The target is arsenate reductase from Abyssicoccus albus.

Target sequence: MMLKVYELKSCSTCKKAIKTLDDHDIPYERIDIRENPPTMDVLTHVIGLDDVDLDQMLNKRGNSYKELGLKEKLSDMAMTDVLKLMASDGMLIKRPFVYDGEQASFGFKESEFTNKWLNQ

Starting nanobody binder, numbered sequentially: QVQLQESGGGLVQPGGSLRLSCAASGRIYSTDTFSWFRQAPGKEREFVAVADLNLVDIFYADSVQGRFTVSRDDAKNTVYLQMNSLKPEDTAVYYCAIFRNSGGRIRLSYWGQGTQVTVSA

The predicted pose of the binder on its target:
């Protein structure tokens, strides 16, 4: 499956990730995370991966997270409800979200990003 | 803590059916999420179904939608996966899992040992 990069064009962290992929000639598809958020199917697959947890997936600095009061509400929500919110509002998801159908990453830390995506 | 035990796997022909069981022991919280995952040889573990405890919200992977059904026996604290119209592509070890949202900071997950499902002529 071709690498999918869910991002926003104004996102500086996303630009760093895309530059890294371009510099290594890695093919990918760019997806606007606001207009086309990841589906429930994708999000549910990702939470089942080793070393992925809810904190890694959520954009806790964003306005949507704060306006919904998620810091206080998460402990009272079933995981299905959290995933439904993320699928309906891509601004709740930490950017860039990179996915190849099996593995995923959130945000950009160069060593972790390169180890996961560039050693094919 | 929670312990999970899957059962009901086996060898079945294409087009056949199996029902998997996941028995849970230990404390179950109202915000726990029951799920089924599967892992074929050489692949990452993949999502099959996820449901809240009362089965109001149930989500299936596109590859199994319409063929697999989740149900629950509250008296036995057991979740089931009814698998119909089985295909060779469904061959995998099937895992039951509970995802627990603990304060929103760290997700606790509990996994069973798995049960083998083999679909071949």
């Amino acid at each position: 499956m071709m690498l999918k990069v869910y991002e926003l064009k104004s996102c500086s962290t996303c630009k760093k990730a895309i530059k890294t992929l371009d510099d290594h000639d890695i093919p990918y598809e760019r997806i606007d995370i606001r207009e086309n958020p990841p589906t429930m199917d994708v999000l549910t697959h990702v939470i089942g991966l080793d070393d992925v947890d809810l904190d890694q997936m959520l954009n806790k600095r964003g306005n949507s997270y704060k306006e919904l009061g998620l810091k206080e509400k998460l402990s009272d929500m079933a995981m299905t409800d959290v995933l439904k919110l993320m699928a309906s509002d891509g601004m709740l998801i930490k950017r860039p979200f990179v996915y190849d159908g099996e593995q995923a990453s959130f945000g950009f830390k160069e060593s972790e990003f390169t180890n996961k995506w560039l050693n094919q | 803590q929670v312990q999970l035990q899957e059962s009901g796997g086996g060898l079945v022909q294409p087009g056949g059916s199996l029902r998997l069981s996941c028995a849970a022991s230990g404390r179950i919280y109202s915000t726990d999420t029951f799920s089924w995952f599967r892992q074929a040889p050489g692949k990452e573990r993949e999502f099959v179904a996820v449901a809240d405890l009362n089965l109001v919200d149930i989500f299936y992977a596109d590859s199994v939608q319409g063929r697999f059904t989740v149900s629950r026996d509250d008296a036995k604290n057991t979740v089931y996966l009814q698998m119909n119209s089985l295909k060779p592509e469904d061959t995998a070890v099937y895992y039951c899992a509970i995802f627990r949202n603990s304060g929103g900071r760290i997700r606790l997950s509990y996994w069973g040992q798995g049960t083998q499902v083999t679909v071949s002529a």

All structures and binding effects described here are predicted by computation, and none is measured in a laboratory.

Should a design with T to S at position 31, D to Y at position 52 and G to H at position 104 bind worse than the starting binder? Binder T31 rests against target D76 and M77, while D52 only grazes target A78 and T80, and G104 grazes target D55 and L74.

Yes, it is predicted to bind far worse, so the starting binder remains the current lead. The variant has no reliable placement on the target, and the loss cannot be assigned to any one mutation.

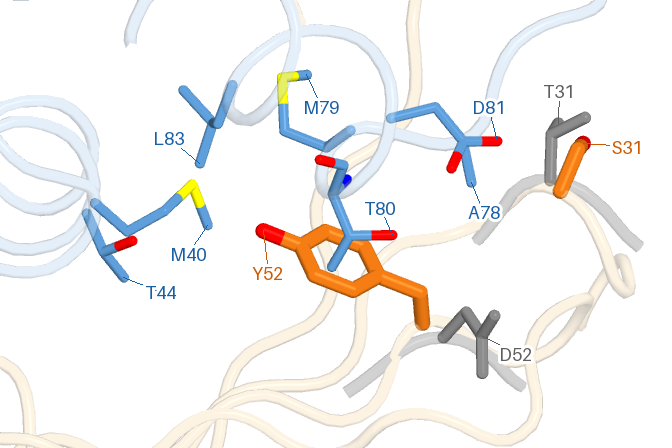
T to S at position 31 and D to Y at position 52, overlaid on the earlier pose, with old side chains gray, new ones orange and target residues, including A78, T80 and D81, blue. Throughout, dashed lines are the polar contacts of just the one model drawn; only those that persist from model to model count as bonds in the text.

Would G to P at position 103, where the binder's CDR3 loop just brushes target S75, hurt how it sticks?

No, the prediction shows no real effect, and the mutation is not kept. Proline sits more fully against S75, but that contact seems to add little.

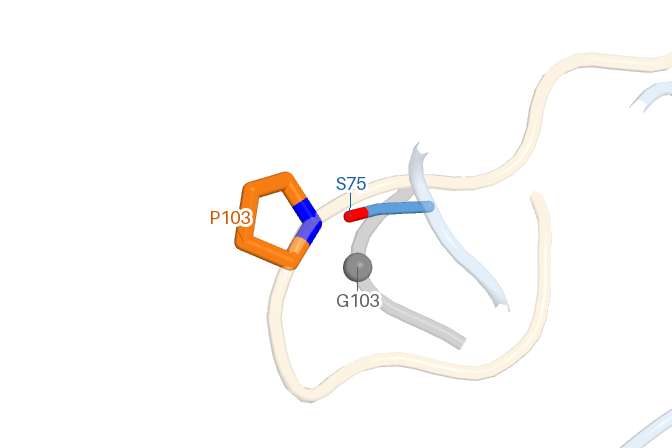
G to P at position 103, beside target S75.

Would combining D to N at position 57, F to G at position 59 and F to V at position 99 hurt the binder's grip? Binder D57 forms a salt bridge with target K84 but lies near the negative target D81. Binder F59 and F99 touch target M40 and I47, respectively.

Yes, it would greatly weaken predicted binding, and the current lead stays. No dependable bound structure emerges. Removing two aromatic rings at once may be too much, though this design does not separate the three mutations.

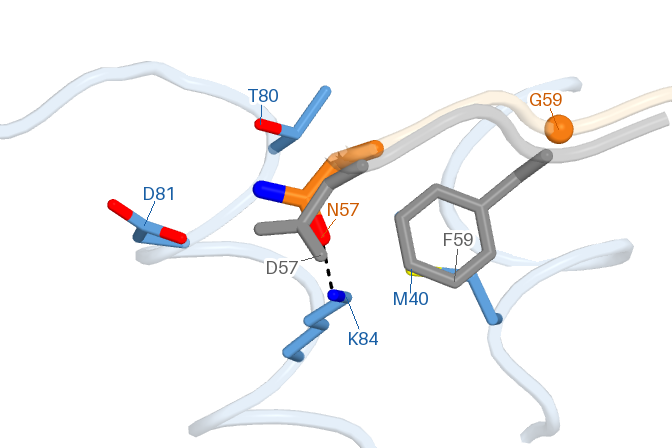
D to N at position 57 and F to G at position 59, with target M40, T80, D81 and K84.

Binder V50, in CDR2, nestles against target T44 and T80. Should V to N at position 50 bind worse than the current lead?

Yes, it is expected to bind worse and is set aside. Its pose is uncertain, but a plausible reason is that a polar amide fits poorly where valine offers the two threonines a compact nonpolar surface.

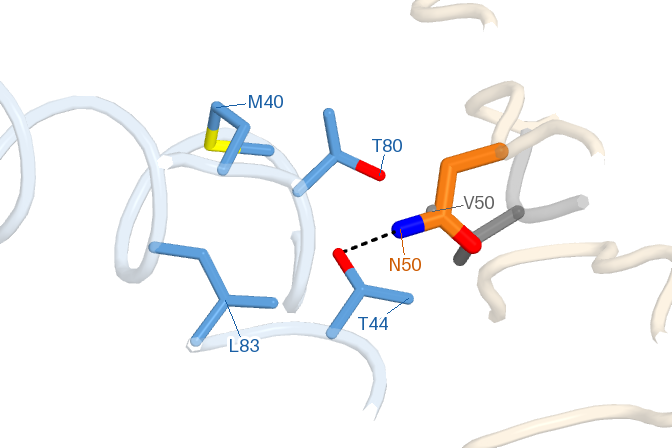
V to N at position 50, with target M40, T44, T80 and L83.

Would D to L at position 52, a CDR2 residue in faint contact with target A78 and T80, hurt how the binder sticks?

Yes, it is predicted to hurt, so D52 stays. The variant cannot be placed with confidence, and the aspartate's slight contacts do not explain the loss.

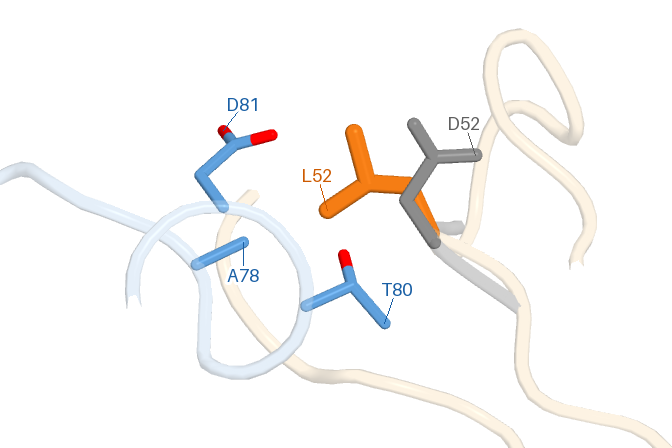
D to L at position 52, near target A78, T80 and D81.

In CDR3, binder N101 hydrogen bonds to the backbone of target L74. Would N to H at position 101 loosen the binder's grip?

Yes, modelled binding weakens, and N101 is retained. There is no trustworthy pose to inspect. Histidine can also form hydrogen bonds, but its larger ring may not meet the backbone at the distance and angle that asparagine does.

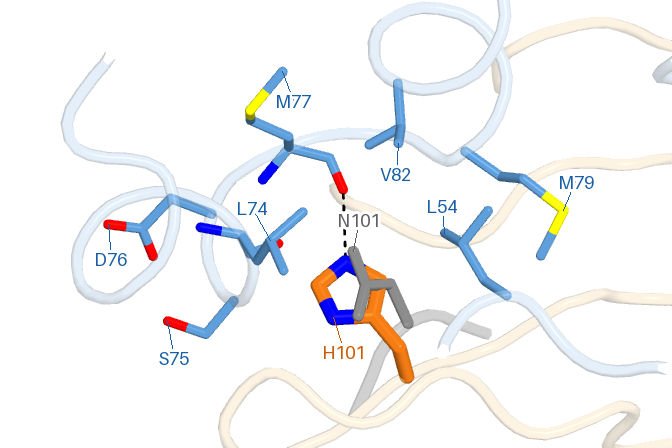
N to H at position 101, with target residues including L74, S75 and M77.

Should G to Q at position 104 leave the binder worse off than the current lead, whose glycine only skims target D55 and L74?

No, it is predicted to bind better, and it becomes the current lead. The glutamine itself hardly touches D55, but binder I106 gains a backbone-to-backbone hydrogen bond with target L54. Binder V50 also reaches target M79, and binder N101 meets target S75. The benefit may therefore be indirect, through the way CDR3 settles.

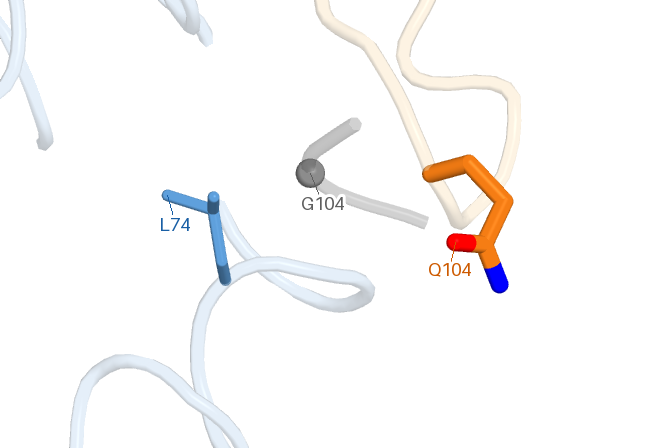
G to Q at position 104, beside target L74.

Would T to D at position 33, Q to G at position 104 and S to T at position 109 together hurt how the binder sticks? Binder T33, in CDR1, leans on target M79, Q104 grazes target D55, and S109 has no lasting contact.

No, the computation says they help, and all three pass into the current lead. D33 lies against target A78 and M79 and hydrogen bonds to the backbone of M79 and T80, as well as to the T80 side chain. The restored G104 makes only light contacts, and T109 makes no steady ones. Binder E44 and V50 lose touch with target E102 and M79, respectively. A carboxylate suits backbone NH groups and a threonine hydroxyl, so these bonds offer a possible explanation, though no design isolates D33.

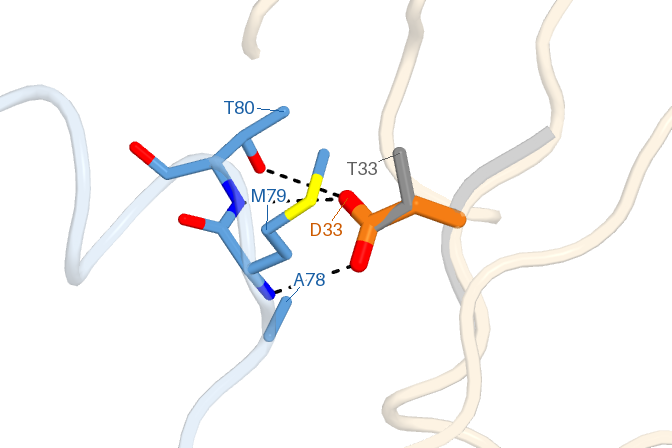
T to D at position 33, with target A78, M79 and T80.

Would D to N at position 57, this time alone, hurt the binder's grip? This CDR2 aspartate touches target K84 and forms a salt bridge with it, while sitting close to the like-charged target D81.

No, it would improve the predicted grip, and N57 joins the current lead. Asparagine hydrogen bonds to both D81 and K84 and still rests against K84. Relief from repulsion probably outweighs the lost salt bridge, even though binder D52 now lies near D81. This suggests that the earlier loss with N57 involves the accompanying mutations.

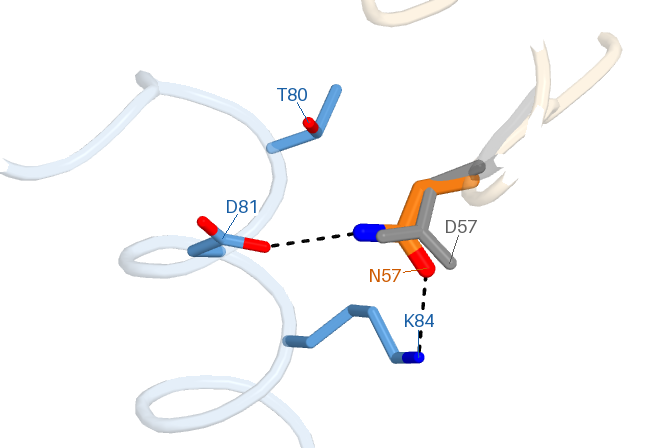
D to N at position 57, with target T80, D81 and K84.

Binder I106 presses against target L54 and M79, and its backbone hydrogen bonds to that of L54. Should I to L at position 106 bind worse than the current lead?

Yes, far worse in the prediction, so I106 stays. Leucine makes no steady target contact. Binder F99 also loses target G48, and binder N101 loses a hydrogen bond to the backbone of target S75. The two side chains are the same size, so shape probably matters: isoleucine branches next to the backbone and may help hold it in position for pairing.

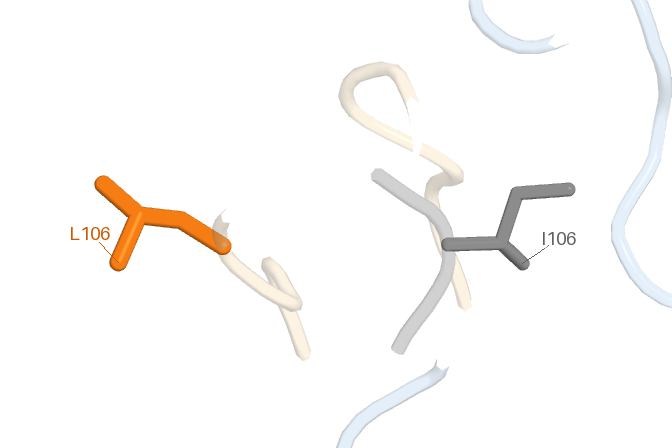
I to L at position 106, with the old binder overlaid on the new pose and no target residue near enough to draw.

Would G to E at position 104, R to F at position 105 and I to K at position 106 hurt how the binder sticks? Binder G104 brushes target L74 and S75, R105 forms a salt bridge with target D53, and I106 holds target L54 and M79.

Yes, they are predicted to hurt badly, and none is kept. E104 skims target K71, L74 and S75, F105 lies against target D55, K60 and L74, and K106 takes over the salt bridge to D53. Binder R107 gains hydrogen bonds to the target backbone at L74 and M77. These additions may fail to replace the nonpolar contacts and backbone pairing of I106, though each mutation's share is unknown.

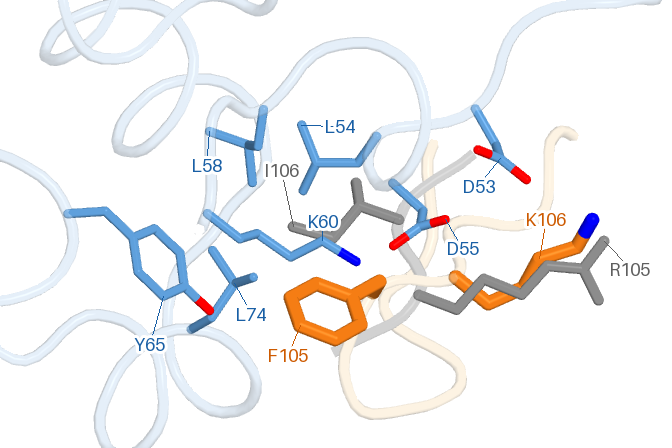
R to F at position 105 and I to K at position 106, with target residues including D53, L54, D55, K60 and L74.

Would F to A at position 59, which removes a CDR2 ring lying against target M40 and D41, hurt the binder's grip?

No, computed binding improves, and this design becomes the current lead. Alanine still reaches M40, while binder F47 gains contact with target D41 and binder F99 with target T44. Binder N101 loses its bond to the target S75 backbone, and binder R105 sits less snugly against target D53. The smaller residue may let its neighbors settle closer to the target helix.

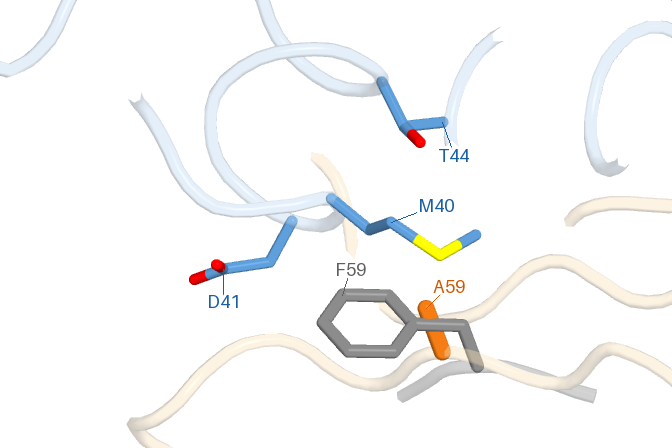
F to A at position 59, with target M40, D41 and T44.

Binder F99, in CDR3, now touches target T44, I47, G48 and M79. Should F to L at position 99 bind worse than the current lead?

Yes, it is expected to bind far worse and is dropped. No convincing pose is found. Perhaps branched leucine fits poorly into a space that accepts a flat ring.

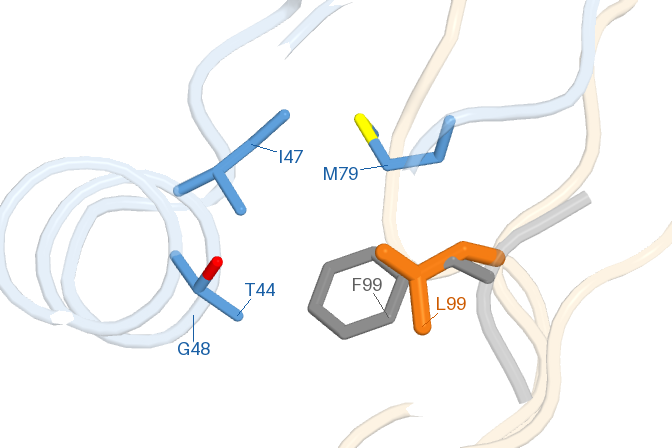
F to L at position 99, with target T44, I47, G48 and M79.

Would G in that spot, the mutation F to G at position 99, hurt how the binder sticks? It removes the same ring from target T44, I47, G48 and M79.

No, it is predicted to help, and G99 enters the current lead. Glycine scarcely reaches M79, but binder framework residue F37 gains target T44 and H45, and binder R105 settles back against target D53. Binder T31, V50 and L108 lose contact with target M77, T80 and G48, respectively. Removing the side chain may allow a closer approach of the framework that leucine would still obstruct. Size alone does not account for both results.

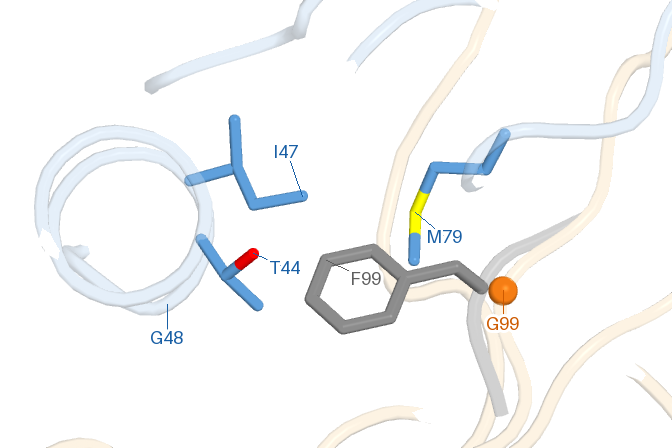
F to G at position 99, with target T44, I47, G48 and M79.

Would N to I at position 101, G to T at position 104 and I to A at position 106 hurt the binder's grip? Binder N101 bonds to the backbone of target L74 and M77 and touches S75, while G104 grazes target D55, L74 and S75. Binder I106 contacts target L54, L74 and M79, and its backbone bonds to L54 and D55.

Yes, predicted binding weakens sharply, and the current lead stands. I101 touches target L74, M77 and M79 but makes no hydrogen bonds, and T104 brushes target D53 and D55. A106 keeps its contact and backbone pairing with target L54 and adds a backbone bond to D53, but no longer reaches L74 or M79. Lost hydrogen bonds and reduced nonpolar contact could both contribute.

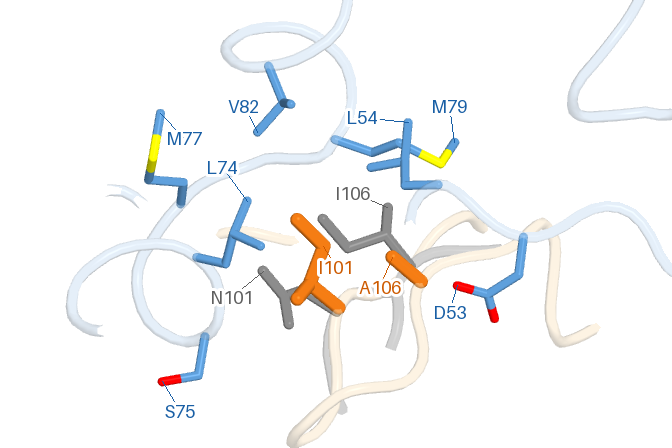
I to A at position 106 and N to I at position 101, with target residues including L54, L74, M77 and M79.

Should V to P at position 50 bind worse than the current lead, where the valine rests against target T44?

Yes, it is computed to bind far worse, so V50 stays. Proline has no lasting target contact, binder D33 no longer lies against target M79, and binder F37 loses target T44 and H45. Instead, binder E44 meets target L49, and binder L55 and I58 meet target T80. Proline may distort the strand and shift the binding face.

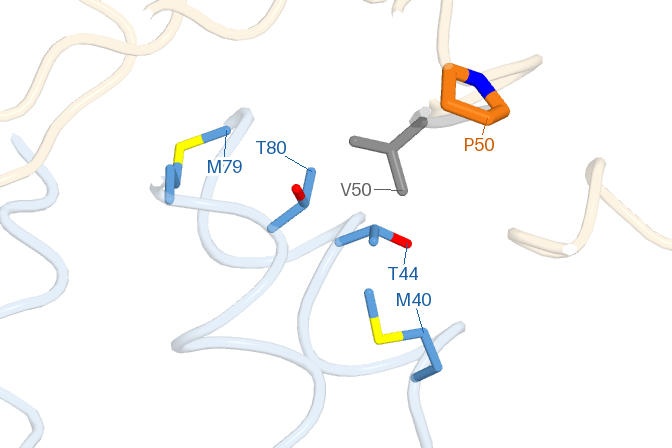
V to P at position 50, with target M40, T44, M79 and T80.

Which design comes out best overall?

It is the one with T to D at position 33, D to N at position 57, F to A at position 59, F to G at position 99 and S to T at position 109. It is predicted to bind far better than the starting binder, and its interface is modelled with confidence.

Final sequence: QVQLQESGGGLVQPGGSLRLSCAASGRIYSTDDFSWFRQAPGKEREFVAVADLNLVNIAYADSVQGRFTVSRDDAKNTVYLQMNSLKPEDTAVYYCAIGRNSGGRIRLTYWGQGTQVTVSA

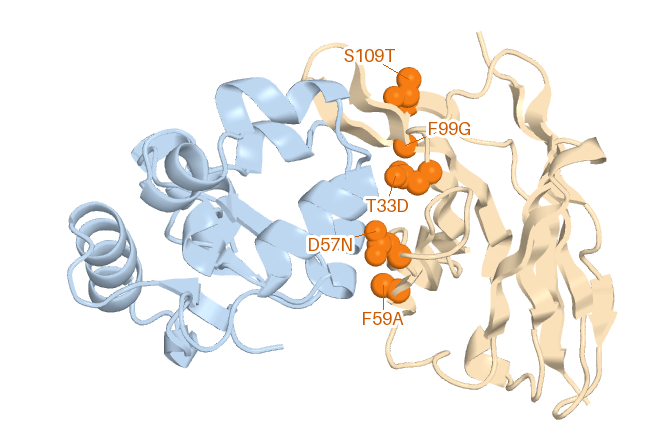
The whole final complex, with the target pale blue, the binder pale orange and side chains that differ from the start as orange spheres.

What does this target want from a binder?

The predictions favor short polar side chains that meet the target's backbone: binder N101 at target L74 and M77, and binder D33, tested only alongside other mutations, at target M79 and T80. Facing the opposite charges of target D81 and K84, they favor neutral N57, which bonds to both. Binder R105 and R107 supply positive charge to target D53, though neither is tested alone.

Among nonpolar residues, the predictions favor the branched shapes of binder V50 against target T44 and binder I106 against target L54, L74 and M79, with the I106 backbone paired to L54. Alanine at 59 and glycine at 99 appear to leave room for binder F47 and F37 along the target surface around D41, T44 and H45.

In the binder, the predictions argue against asparagine or proline at 50, histidine at 101, and leucine at 52, 99 or 106. Even a conservative swap can be costly here, so a side chain is best judged by its shape and by the contacts it allows its neighbors to make.